# Reading a Nanobody Interface on SoxS

The most distinctive feature of this site is a phenylalanine, exposed on a helix of the target and offering a flat aromatic face to whatever docks there. The target is the regulatory protein SoxS from Rhodobacterales, and the binder is a nanobody of 122 residues. Structures and binding effects alike are computed estimates, which only experiments could confirm.

Target sequence: MLRSRRTLISHIAAIALAGSAGLASAQELTLFMVEQKGCIYCERWHAEVGDAYPKTSEGRAAPLRPIDLRADPPEGVTFARRAVFTPTFILVRDGAEIARLEGYPGEDFFWPLLAEMLTDAGAVLEPGG

Starting nanobody sequence: QVQLVESGGGVVQAGGSLRLSCAASGSIDRIKLMAWYRQAPGNVRRLVAAIGDDLSLTNYEDSVRGRFTISRDNAENTVSLQMNSLKPEDTAIYYCNVLSRNRETRLLKDSWGQGTQVTVSS

Residues are numbered sequentially along each chain, so nanobody positions may differ from antibody numbering schemes.

The phenylalanine is Phe109 of the target. In the starting model, Leu33, Ala50, Leu57 and Asn59 of the nanobody gathered around it. Further along the same helix lay two acidic residues, Glu116 and Asp120, facing the nanobody's Lys32 and Arg101. On the other side ran a target strand, Arg100 to Glu102, met by Leu99, Asp110 and Trp112. Each step below altered the template, meaning the best design so far.

## The acidic helix and the Phe109 face

Step 1 combined G52Y + R101Q + L108E. In the template, which was the starting design, Gly52 in CDR2 made only slight contact with target Phe109. In CDR3, Arg101 formed salt bridges with Glu116 and Asp120, while Leu108 rested against Met117. The triple variant was predicted to bind far more weakly, and the template was kept. The model gave no reliable placement for the new side chains. A likely factor is charge, since the substitutions removed a positive group and added a negative one near an acidic surface, but the three effects cannot be separated.

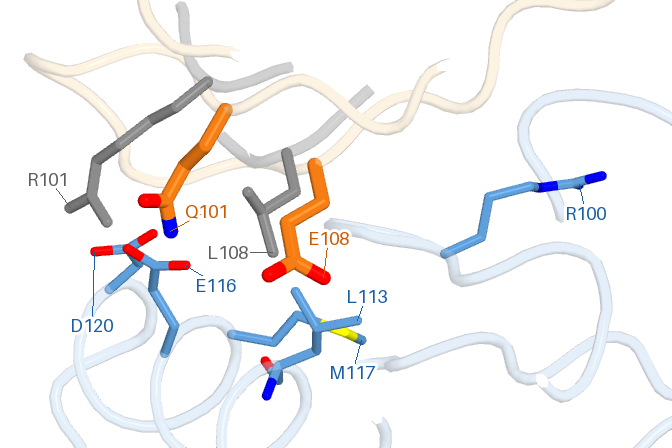
L108E and R101Q, with the old side chains in gray, the new ones in orange and target residues Glu116, Asp120, Met117, Leu113 and Arg100 in blue, the variant being laid onto the earlier design's pose. These views use one predicted model apiece and draw its polar contacts as dashes; only those that persist from model to model count as bonds in the text.

Step 2 tested R101F alone, replacing the arginine that bridged Glu116 and Asp120 with an uncharged aromatic residue. The substitution was expected to reduce affinity, and the template stayed unchanged. The new contacts could not be modelled with confidence. Phenylalanine cannot form a salt bridge, so the loss of charge pairing probably mattered.

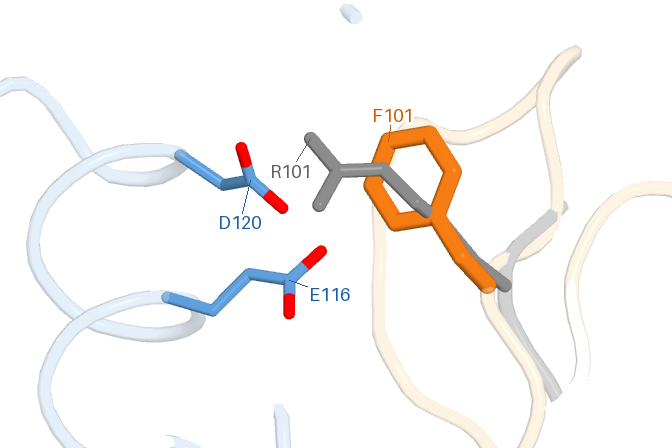
R101F beside target residues Glu116 and Asp120.

Step 3 was G52F, again at the CDR2 glycine that only grazed Phe109. The variant was predicted to bind far more weakly, so Gly52 was retained. No dependable pose emerged for the phenylalanine. The probable problem was size: a large ring had to fit where there had been no side chain at all.

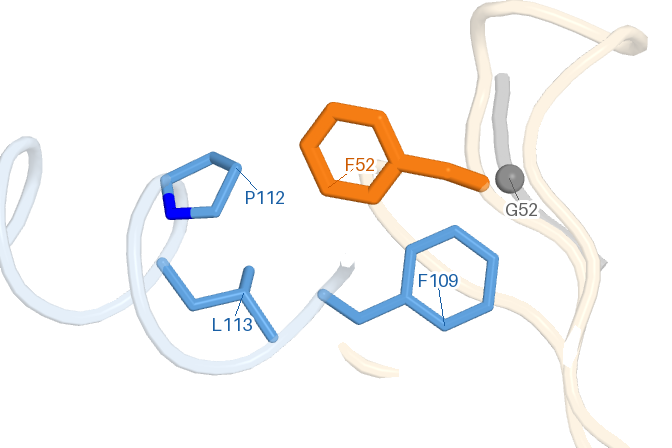
G52F near target residues Phe109, Pro112 and Leu113.

Step 4 was K32E. Lys32, in CDR1, formed a salt bridge with target Glu116, and the substitution reversed its charge. It was predicted to diminish binding, and the template again stood. Although the new contacts were uncertain, a glutamate facing a glutamate would be expected to repel rather than attract.

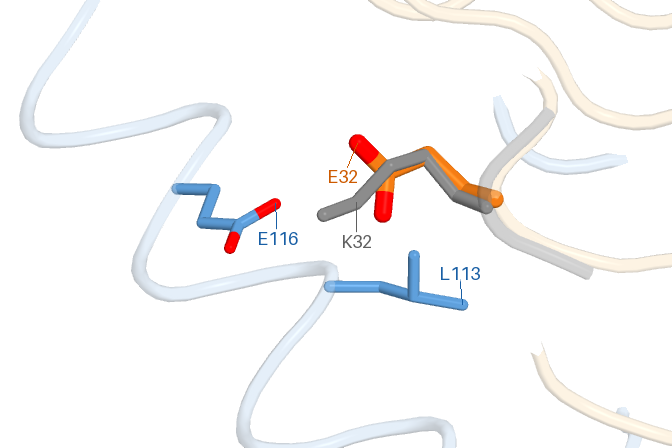
K32E beside target residues Glu116 and Leu113.

## Between Phe109 and the target strand

Step 5 joined A50L + I51L + D110I. Ala50 packed against Phe109, and Ile51 touched it only lightly. Asp110, in CDR3, lay against Glu102 and hydrogen-bonded to that residue's backbone, even though the two side chains carried like charges. The combination was expected to reduce affinity greatly and was not carried forward. Its pose was too uncertain to read contacts from. Isoleucine could not replace the aspartate's side-chain hydrogen bond, which may have contributed, but the larger residue at position 50 could equally have been at fault.

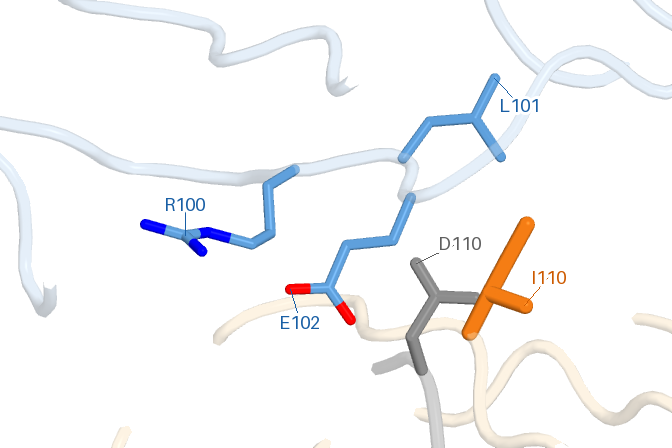
D110I alongside target residues Glu102, Leu101 and Arg100.

Step 6 was L33W. Leu33, in CDR1, sat against Pro105 and Phe109 of the target. The tryptophan variant was predicted to bind far more weakly, leaving the template as it was. Its placement was not resolved reliably. Tryptophan is much larger than leucine, and the space here may not have accommodated it.

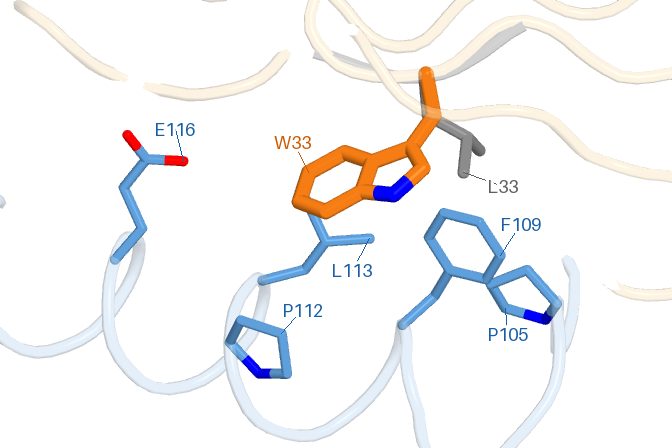
L33W laid onto the earlier design's pose, with target residues Pro105, Phe109, Pro112, Leu113 and Glu116.

Step 7 was L99Y. Leu99, in CDR3, packed against Leu101 on the target strand and Leu113 on the helix. This single substitution was predicted to boost binding by a large margin, and Tyr99 became part of the template. The tyrosine kept both hydrophobic contacts and added a side-chain hydrogen bond to the backbone of Glu102. That pairing of aromatic surface with a polar group is the likely reason for the gain. Nearby, Asp110 exchanged its hydrogen bond to the Glu102 backbone for a salt bridge with target Arg81, and Leu108 no longer packed on Met117.

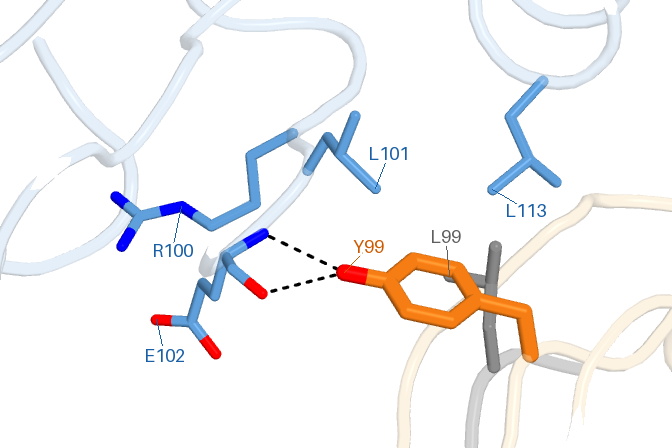
L99Y against target residues Leu101, Leu113, Glu102 and Arg100.

## Along the helix from Leu113 to Asp120

Step 8 was R101Y, made on the template containing Tyr99. Arg101 still bridged Glu116 and Asp120. The tyrosine variant was predicted to bind far more weakly, and Arg101 was kept. No trustworthy pose was obtained. Tyrosine can form hydrogen bonds but carries no positive charge, which probably left the two acids poorly matched.

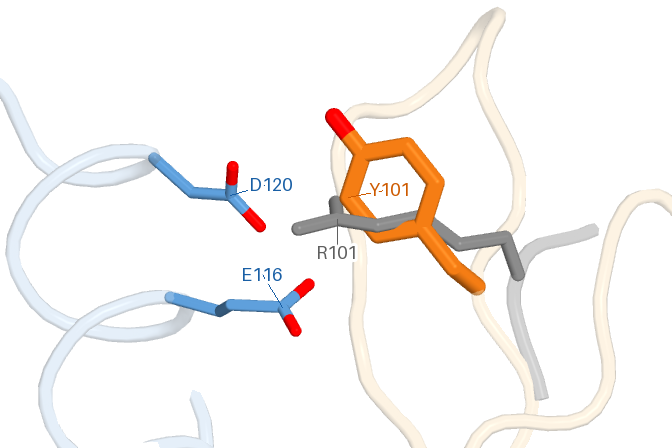
R101Y laid onto the earlier design's pose, beside target residues Glu116 and Asp120.

Step 9 combined K32L + L55P + R101V. Lys32 and Arg101 supplied salt bridges to the acidic helix, whereas Leu55, in CDR2, had no steady contact with the target. Together the substitutions were expected to reduce affinity greatly, so none was adopted. Leu32 packed on Leu113 and Glu116, Val101 only brushed Glu116, and Pro55 remained without steady contact. Arg30 formed a new salt bridge with Glu116, Leu107 moved against Asp120, and Leu108 against Glu116. The likely cost was the loss of two positive charges, though the proline's share is unknown.

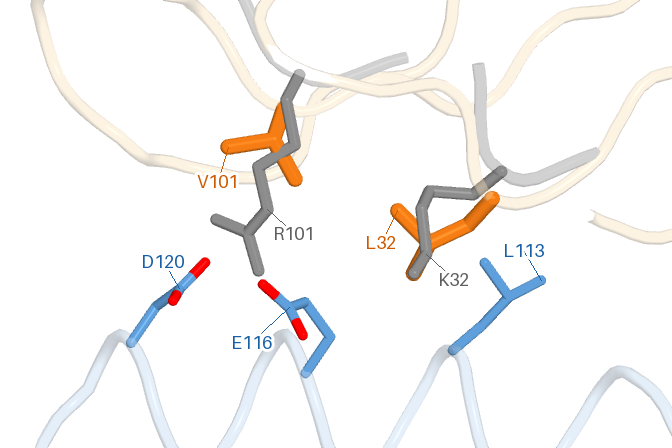
K32L and R101V near target residues Leu113, Glu116 and Asp120.

Step 10 brought together A50S + L57T + L108K. Ala50 packed on Phe109, Leu57 covered Phe109 and neighbouring Asp108, and Leu108 had light contact with Leu113, Glu116, Met117 and Asp120. The variant was predicted to bind far more weakly, and the template held. Its contacts could not be assigned confidently. All three substitutions increased polarity at partly hydrophobic contacts, a possible cause, but this test could not apportion the loss.

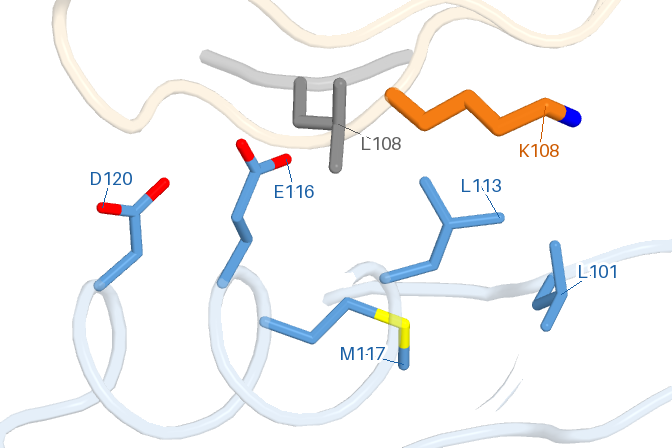
L108K among target residues Leu101, Leu113, Glu116, Met117 and Asp120.

Step 11 was L108F, a larger hydrophobic residue at the same CDR3 position. It was predicted to diminish binding severely, and Leu108 remained. Phe108 packed on Glu116 and made a backbone hydrogen bond to Asp120, while Arg30 gained a salt bridge with Glu116 and Lys32 packed on Leu113. These added contacts do not explain the loss. The ring's extra bulk may have disturbed the fit.

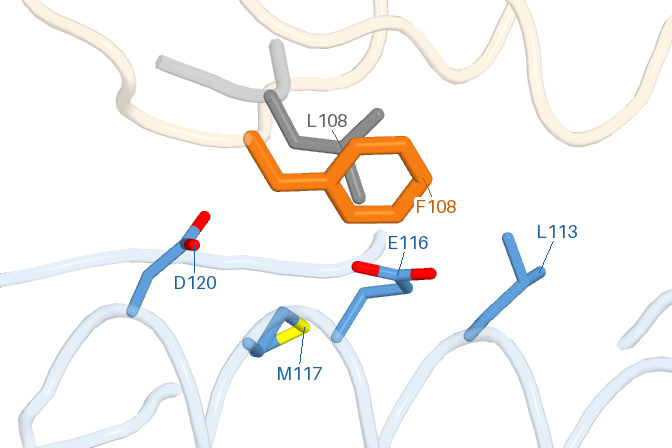
L108F near target residues Glu116, Asp120, Leu113 and Met117.

## Around Phe109 and Glu102

Step 12 was L57G, which removed the CDR2 side chain resting on Phe109 and Asp108. Predicted affinity was essentially unchanged, and the template kept Leu57. Gly57 made only marginal contact with Phe109, suggesting that the leucine's extra surface contributed little.

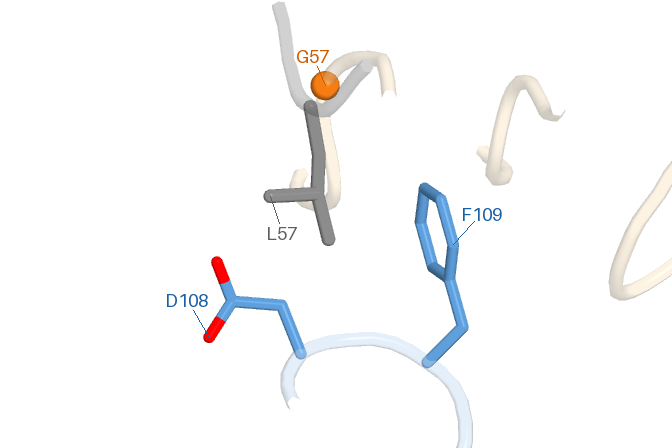
L57G beside target residues Asp108 and Phe109.

Step 13 was L33I, a change of shape with almost no change in size. Leu33 contacted Pro105 and Phe109. The isoleucine variant was predicted to bind more weakly and was set aside. Ile33 kept Phe109 but exchanged Pro105 for Leu113. Those contacts alone do not make clear why the prediction fell.

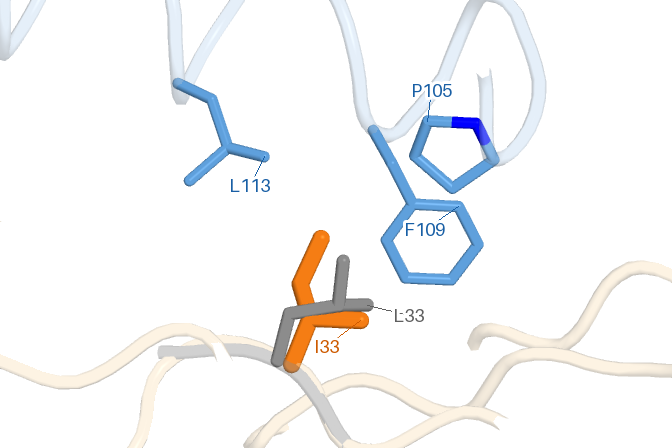
L33I among target residues Pro105, Phe109 and Leu113.

Step 14 combined L33V + L57S + D110T. Leu33 still met Pro105 and Phe109, Leu57 lay on Phe109 and Asp108, and Asp110 paired with Arg81 while sitting close to the like-charged Glu102. The trio was predicted to bind more tightly, a plain improvement, and all three substitutions entered the template. Val33 packed on Phe109 and Leu113, and Ser57 retained Phe109. Thr110 packed on Glu102 and hydrogen-bonded to its backbone. Elsewhere, Lys32 packed on Leu113, Tyr37 hydrogen-bonded to the backbone of Tyr104, and Tyr99 shifted from Leu101 towards Glu102. Removing a negative charge beside Glu102 while keeping a polar group may have helped, but the gain belongs to the set.

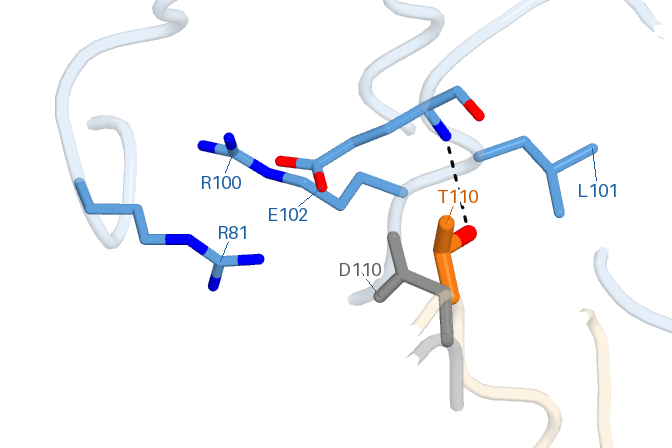
D110T near target residues Glu102, Arg81, Leu101 and Arg100.

## The charged contacts and their borders

Step 15 was R101I, tested on the updated template, where Arg101 packed on Glu116 and bridged both it and Asp120. The substitution was expected to reduce affinity, and the arginine stayed. Ile101 still packed on Glu116, Glu61 gained a hydrogen bond to target Tyr41, and Tyr99 regained Leu101. The loss of both salt bridges probably outweighed these contacts.

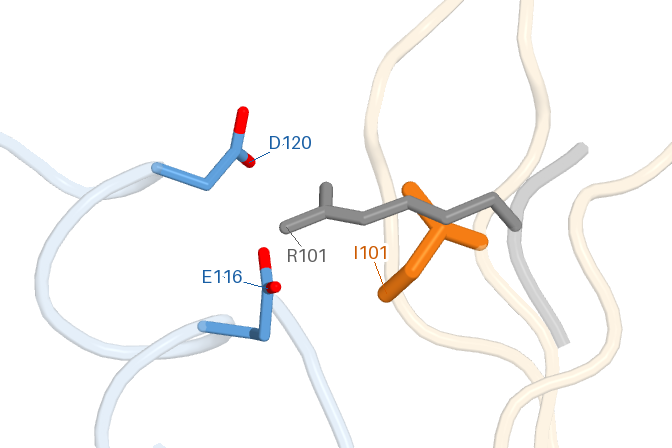
R101I beside target residues Glu116 and Asp120.

Step 16 joined K32R + I51Q + N97D. Lys32 packed on Leu113 and bridged Glu116; Ile51 and Asn97 lightly touched Phe109 and Glu102, respectively. The combination was predicted to bind more weakly and was not adopted. Arg32 preserved the salt bridge and packed on both Leu113 and Glu116, while Gln51 and Asp97 kept only slight contacts. The new negative charge near Glu102 may have been unfavourable, but the substitutions were not tested separately.

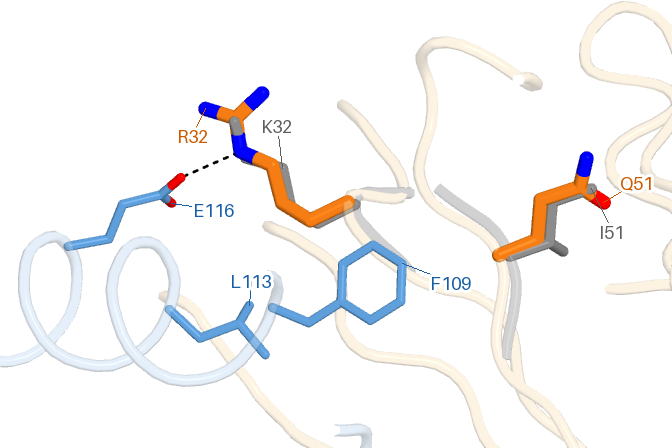
K32R and I51Q near target residues Leu113, Glu116 and Phe109.

## The assembled interface

The best design overall was the template from step 14, carrying L33V + L57S + L99Y + D110T. It was predicted to bind far more tightly than the starting nanobody.

Final nanobody sequence: QVQLVESGGGVVQAGGSLRLSCAASGSIDRIKVMAWYRQAPGNVRRLVAAIGDDLSSTNYEDSVRGRFTISRDNAENTVSLQMNSLKPEDTAIYYCNVYSRNRETRLLKTSWGQGTQVTVSS

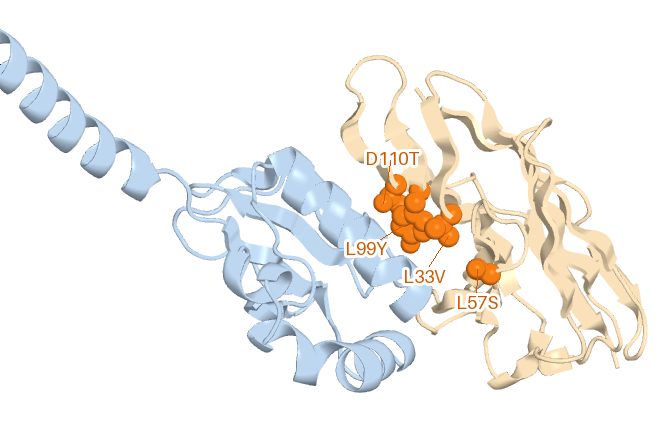
The whole final complex, with the target in pale blue, the nanobody in pale orange and the side chains that differ from the start shown as orange spheres.

## What this target wants from a binder

The predictions favor a positive charge opposite Glu116 and Asp120. Arginine at position 101 is the best-supported choice: phenylalanine, tyrosine and isoleucine each lowered predicted affinity when tested alone. At position 32, lysine is favored over glutamate; arginine remains unresolved because it was tested only in company.

Against the target strand, the predictions favor tyrosine at position 99, where it joins hydrophobic packing to a hydrogen bond with the Glu102 backbone. Threonine at 110 also suits this region in the final model, though its separate contribution is unproven.

Around Phe109, the computed results favor compact residues. Glycine at 52 should not be exchanged for phenylalanine, and tryptophan should be avoided at 33. Valine at 33 appeared in the best combination, but isoleucine alone did not help, so small size is not a sufficient rule. Position 57 seems tolerant: glycine changed little, and serine was accepted within a successful set. Alanine at 50 is best left alone until its substitutions are tested singly.

Leucine at 108 is favored over phenylalanine, while the charged alternatives remain confounded by their companions. Above all, the predictions advise against giving up the positive charge at 101 for extra hydrophobic surface, and against crowding the Phe109 face with large rings.